The target is an HTH araC/xylS-type domain-containing protein from an unclassified Flavobacterium.

Target sequence: MKLYIKNMVCNRCTMIVKSELERFGYTIIAIQLGEVEIKEELLKHQIDEIQKAFSQFEFTIIKKGNDKVVEKIKLLVNTFVNQHEELQHLNLSTYIQSNINKEYNYLSNVFSETENKTIEHFYIGHKIEKIKQYLSDNEISISEIAYKMNYSSISYLSNQFKKETGYTPSQFKSLNDNKRVGLENL

Starting minibinder: NNYFMTIQKEYYGKDKDDDEYLIAIIGTPKGTFFVAMRVKGRDYAKKFDTFEEAEKFVEDFIAANQ

Backbone model:
Amino acid sequence: MKLYIKNMVCNRCTMIVKSELERFGYTIIAIQLGEVEIKEELLKHQIDEIQKAFSQFEFTIIKKGNDKVVEKIKLLVNTFVNQHEELQHLNLSTYIQSNINKEYNYLSNVFSETENKTIEHFYIGHKIEKIKQYLSDNEISISEIAYKMNYSSISYLSNQFKKETGYTPSQFKSLNDNKRVGLENL
Amino acid sequence: NNYFMTIQKEYYGKDKDDDEYLIAIIGTPKGTFFVAMRVKGRDYAKKFDTFEEAEKFVEDFIAANQ
């Protein structure tokens, strides 16, 4: 397997990494700055033991799974906003945990570190984009939008919409004659 | 783009058995020092609190194997 190692940036740091891996009885296939390949396939607890030893030398193993977990969270947030009305009885944290077998506190921390925003703020952004779509379609009232988007009142929707966009829903509707580029393309 | 490790001093040569050695003292941003050694094809590492302790360890090792 390959291990990616943060802070292995000096020409002699490879000697430390090699020494520690060999002390655990692992076989080095290849080693270079920032990465090492060993013959063995390690279990999670074996990786955690090596990480503990590397930490004494100020090295950190980069965990590949975190980038995939963050992308899964983004997909689930988008689906949760665009789902049927009956799924709105679930809270976002329960929905995410049921689809990713990890504790929500862990997921929240990983997301915040990677995205520089909370899952909750990311969710608000998606709700605002959906509200823009409803306003553009002009098929349902602001009261119906507030209900569908799980707002306690029109006032709460309008305040959050203005906070996020700089416009009230009514002001945004007035600008809507010319299509604005939506965030759905990002 | 953050260097946590810098090579402070290197030693290379041959021991009394004509085997090559390479020894480096590595400083960390936290103010500790590591000695990395390649001796007779094996790699070793040791941590020290000060540069002077690391330097003495290396120099004593070299002197004992001259």

All structures and binding changes here are computed predictions, and none has been checked by measurement.

The first variant makes the change F4M in a binder loop, where F4 has no steady contact with the target. Predicted affinity is essentially unchanged, so the starting design remains the running best. M4 only grazes target V9, probably too lightly to matter.

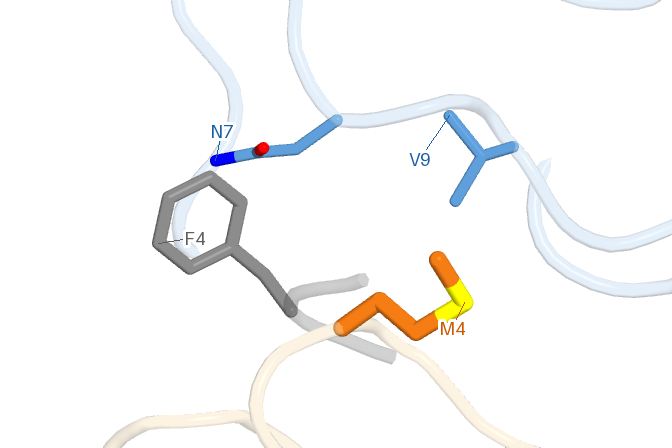
F4M near target N7 and V9, with the old side chain gray, the new one orange and target residues blue. Here and below, any dashes link polar atoms that lie close in one sampled model; the discussion ignores those that don't recur across predictions.

Next come Y3G and I26Y. Binder Y3 has no stable contact, while I26, on strand 2, rests against target C10 and R12. The variant is predicted to bind far worse and is dropped. No reliable pose emerges. Tyrosine may be too bulky for position 26, though glycine could also loosen the N-terminal loop.

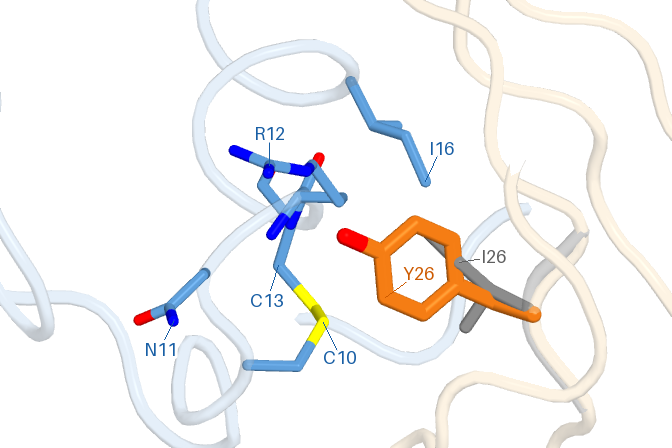
I26Y overlaid on the earlier pose, with target C10, R12, C13 and I16.

A45F changes a strand 4 alanine that sits against target I16 and F57. Predicted affinity falls, and A45 stays. The model cannot place this variant with confidence, which suggests that a phenyl ring does not fit where a methyl group did.

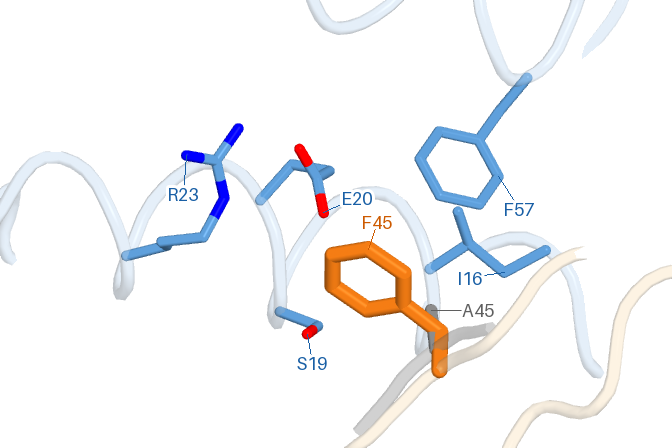
A45F overlaid on the earlier pose, with target I16, S19 and F57.

D43Y is also on strand 4. The aspartate touches target M15, forms a salt bridge with K18 and has a backbone hydrogen bond to S19. This variant is predicted to bind more tightly and becomes the running best. Y43 keeps the backbone bond and lies across target M15, K18 and S19. Binder L22 now reaches M15, A45 gains a backbone bond to S19, Y3 meets G125, and R38 no longer sits near the like charge of K18. Broader packing probably outweighs the lost, fairly exposed ion pair.

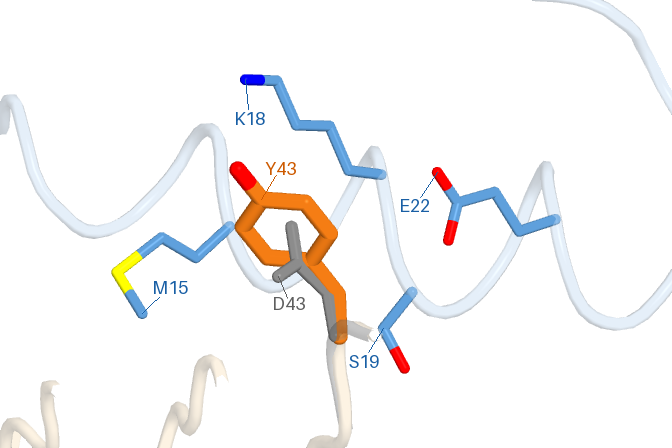
D43Y with target M15, K18, S19 and E22.

F34Y and R38Q both change strand 3, where F34 contacts target I16, F57 and E58, and R38 brushes M15. Predicted affinity falls, so neither is kept. Y34 hydrogen-bonds to the backbone of target Q56, but both it and binder M5 lose E58, while Q38 still only brushes M15. A hydroxyl may suit this greasy patch poorly, although R38Q could share the blame.

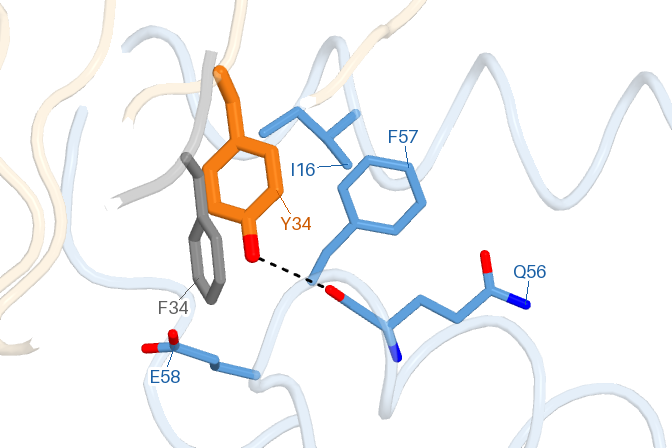
F34Y with target I16, Q56, F57 and E58.

N2P and F51P replace residues in the binder's N-terminal loop and helix, neither in steady contact with the target. The pair is predicted to bind better and joins the running best. The prolines make no steady contacts either, though binder Y3 now meets target K117. Backbone stiffening might help, but the contacts explain little and neither proline can be credited alone.

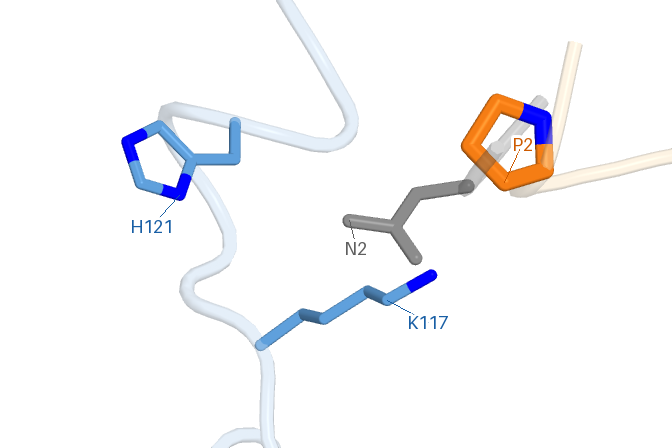
N2P with target K117 and H121.

F34M puts a flexible chain in place of the ring that contacts target I16, F57 and E58. Predicted affinity holds level, and F34 stays. M34 still covers I16 and F57, while other binder residues gain and lose contacts. The site apparently does not require an aromatic ring.

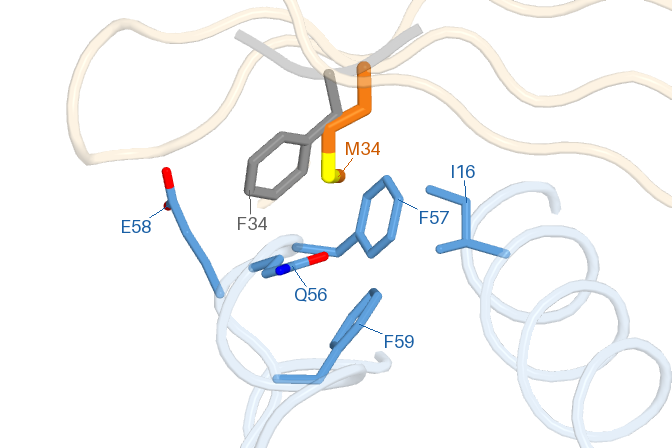
F34M with target I16, F57 and E58.

F4D and M5S change the N-terminal loop. In the running best, F4 now lies against target F122, G125, H126 and E129, and M5 against C13, E58 and F59. The variant is predicted to bind more weakly and is set aside. The pose shifts, leaving D4 faintly touching target Q88 and H89, and S5 at L87, Q88 and Y95. Losing both hydrophobic side chains plausibly unmoors the loop.

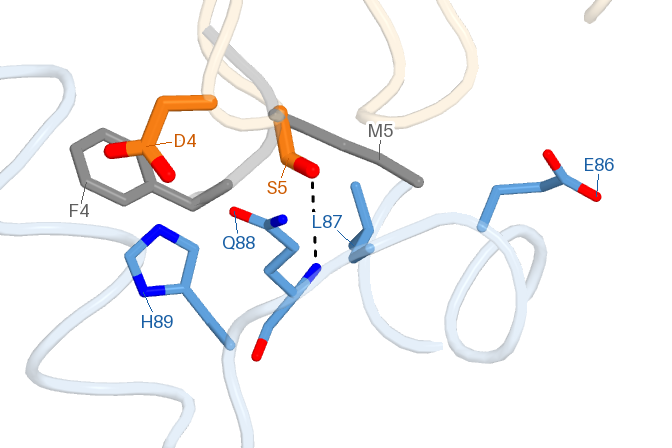
F4D and M5S with target E86, L87, Q88 and H89.

Y44N replaces a strand 4 tyrosine that only skims target S19. There is no clear change in predicted affinity, and the running best stands. N44 skims S19 too, so this side chain seems peripheral. Binder Y43 loses a backbone hydrogen bond to target E22 at no evident cost.

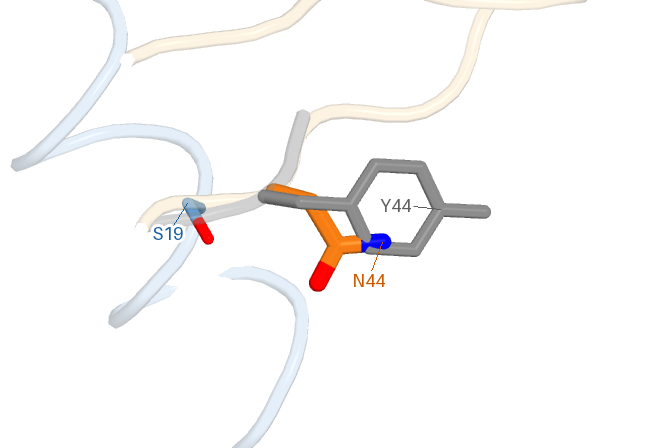
Y44N with target S19.

P2D swaps out the loop proline, which has no steady target contact. The variant is predicted to bind about as well, and P2 is retained. D2 adds a backbone hydrogen bond to target K117 without apparent benefit, and proline seems not to be essential here.

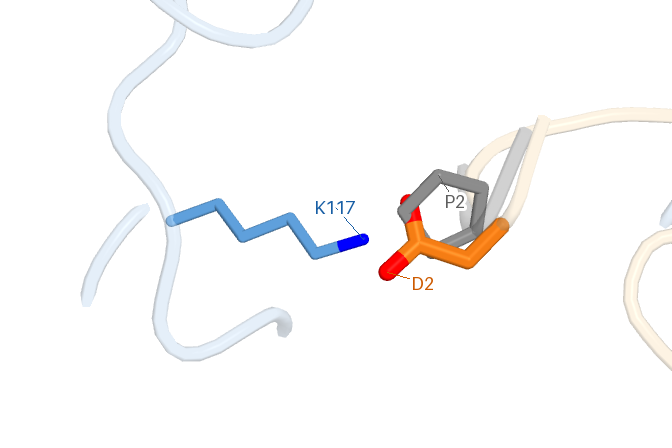
P2D with target K117.

A24S and R38E change a strand 2 alanine lying against target R12 and the arginine that brushes M15. Predicted affinity falls, and both are discarded. S24 and E38 keep much the same contacts, which leaves the result unexplained. One possibility is that serine's hydroxyl is costly to bury beside R12.

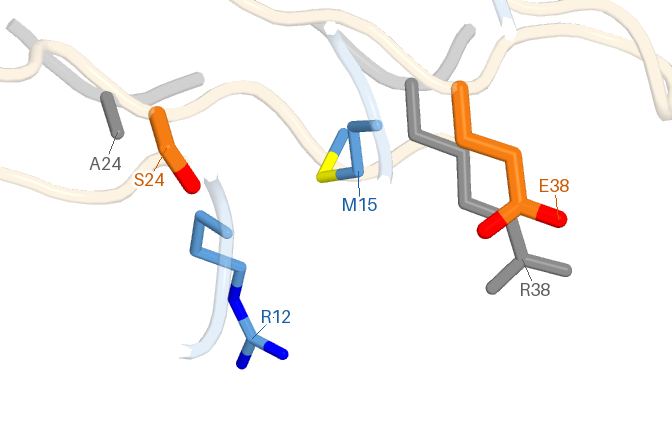
A24S and R38E with target R12 and M15.

F4M returns, this time with F34L. Binder F4 contacts target F122, G125, H126 and E129, while F34 contacts I16, F57 and E58. Predicted affinity rises, making this the running best. M4 settles against target V9 and H126, and L34 holds I16 and F57. Binder M5 gains N7, A36 gains I16, and I26 trades I16 for C13. The smaller side chains may let the surfaces nest more closely. F4M alone was neutral, but in a different background, so the gain cannot be assigned to F34L.

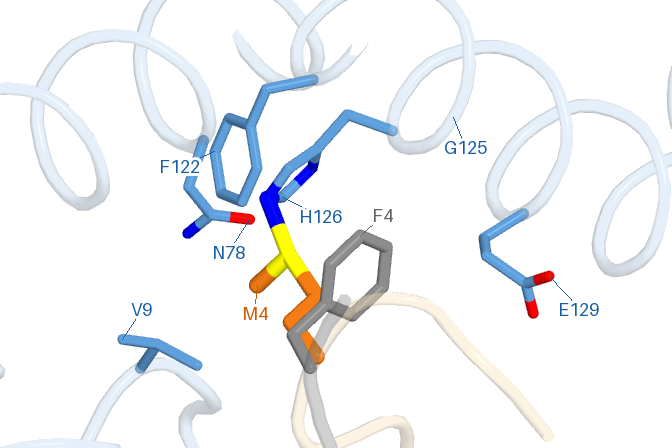
F4M with target V9, F122, H126 and E129.

I26L and Y44T change the isoleucine against target C10, R12 and C13 and the tyrosine skimming S19. The variant is predicted to bind worse and is not carried forward. Both new residues keep the old partners, so the contacts offer no clear reason. Since position 44 tolerated asparagine, I suspect the loss of isoleucine's strand-favoring, beta-branched shape.

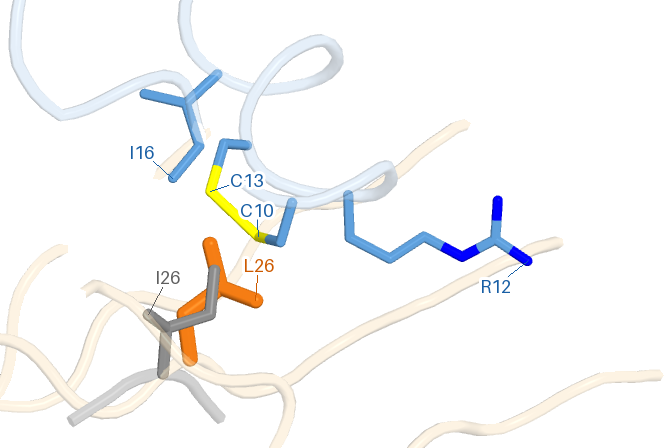
I26L with target C10, R12, C13 and I16.

T6K comes paired with K47L. Binder T6, on strand 1, grazes target E129. K47, on strand 4, hydrogen-bonds to the Q56 backbone, lies against F57 and forms a salt bridge with E58. Predicted affinity falls sharply, and the running best stands. K6 finds no steady partner, and L47 makes only glancing contact with Q56 and F57. Losing lysine's charged tip at 47 is the likelier cause, though it is not tested alone.

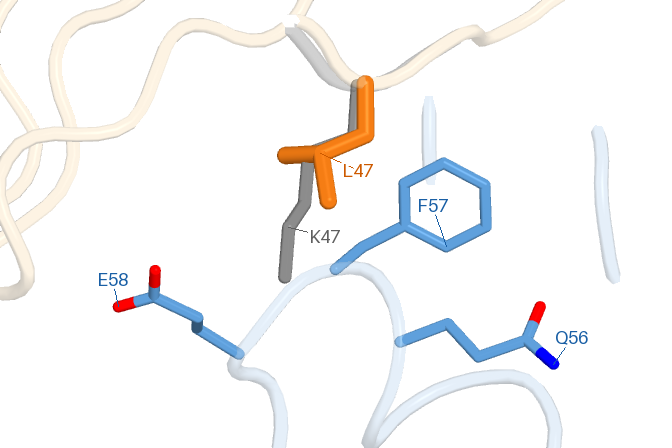
K47L with target Q56, F57 and E58.

M4T and K46I replace the methionine against target V9 and H126 and a strand 4 lysine that grazes F57. This variant is predicted to bind more weakly, so both changes are dropped. The binder adopts a different pose in which neither new residue has steady contact. Threonine may be too short and polar to anchor the loop.

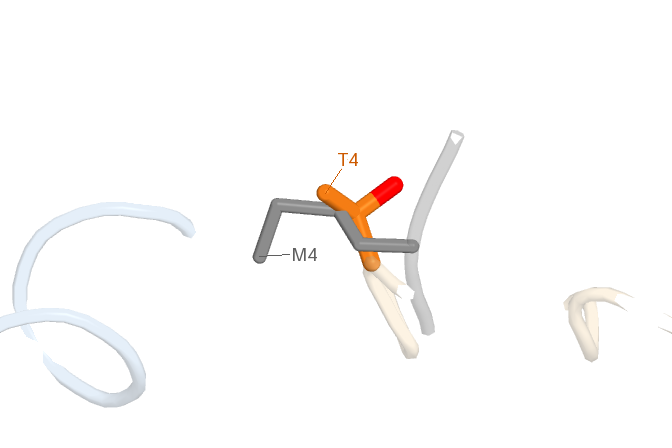
Close-up of M4T, with no target residue near enough to draw.

K9I and Y21K sit on strands 1 and 2. Binder K9 lightly touches target K179, and Y21 has no steady contact. The variant is predicted to bind much worse and is discarded. Neither new residue engages the target, but the pose shifts: binder L22 loses R12 and M15, and I26 loses C13. The effect may be indirect, through a disturbed binder sheet.

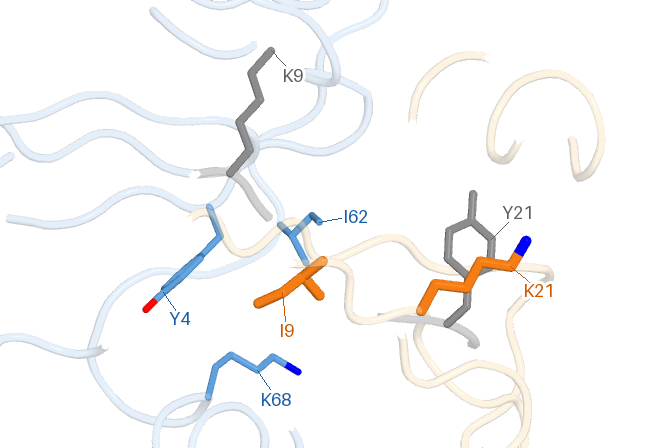
K9I and Y21K with target Y4, I62 and K68.

M4F and Y43D restore two starting residues. Binder M4 contacts target V9 and H126, while Y43 covers M15, K18 and S19 and hydrogen-bonds to the latter two. Predicted affinity falls, so M4 and Y43 stay. F4 reaches target V9, F122, H126 and E129. D43 regains its salt bridge but no longer packs against K18, and binder R38 is back near that positive charge. This fits the earlier preference for tyrosine at 43, though M4F may contribute.

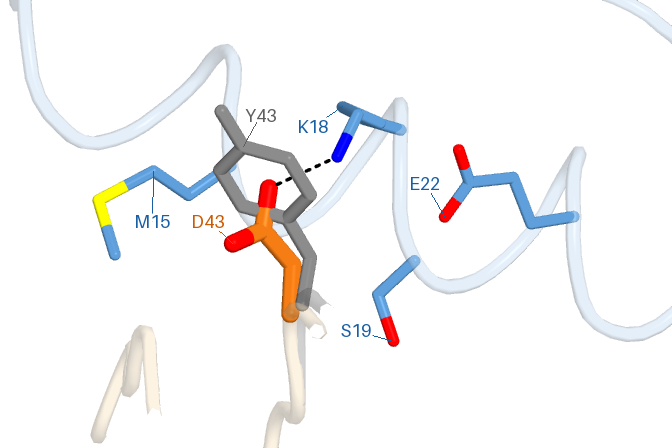
Y43D with target M15, K18, S19 and E22.

Y3W is combined with L34E. Binder Y3 now hydrogen-bonds to target H121 and E164 and rests on G125, while L34 covers I16 and F57. The variant is predicted to bind far more weakly and is not kept. In a different pose, W3 just grazes target L90 and E34 has no steady contact. A carboxylate probably suits the hydrophobic patch badly, and tryptophan lacks tyrosine's hydroxyl, so either change could be responsible.

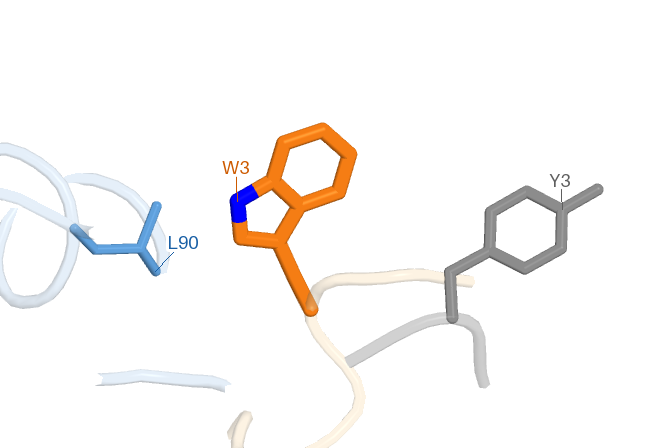
Y3W with target L90.

The overall best design carries N2P, F4M, F34L, D43Y and F51P. It is predicted to bind far better than the start, with a confidently modelled interface.

Final sequence: NPYMMTIQKEYYGKDKDDDEYLIAIIGTPKGTFLVAMRVKGRYYAKKFDTPEEAEKFVEDFIAANQ

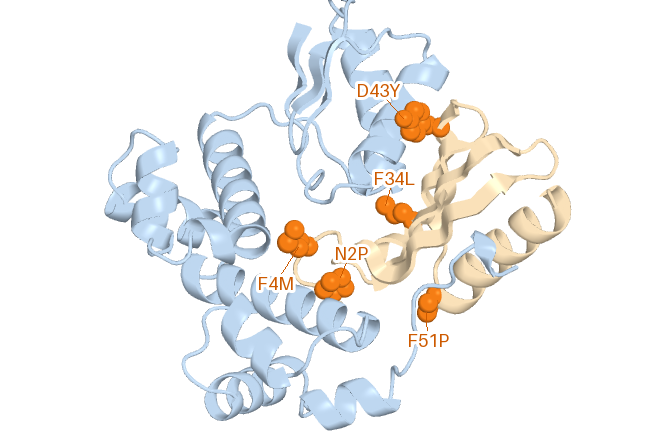
The final complex, with the target pale blue, the binder pale orange and the changed side chains as orange spheres.

For this target, the predictions favor a mostly hydrophobic sheet face against the helix bearing R12, M15 and I16 and against nearby F57. On the binder, that means a nonpolar residue such as leucine at 34, isoleucine at 26, and small alanines at 24 and 45, supported by I7, L22 and A36. Tyrosine at 43, spanning target M15, K18 and S19, is the best isolated improvement.

Around that core, the favored design pairs binder E10 with target R12, and binder K47, T28 and T32 with target E58. Its N-terminal loop uses Y3 for hydrogen bonds to target H121 and E164, and long hydrophobic side chains at 4 and 5 around target V9, H126, C13 and F59.

The predictions argue against a bulky ring at binder position 45. Less certainly, because the changes came in pairs, they also disfavor a ring at 26, polar groups at 24 or 34, short polar residues at 4 and 5, and loss of the charge at 47.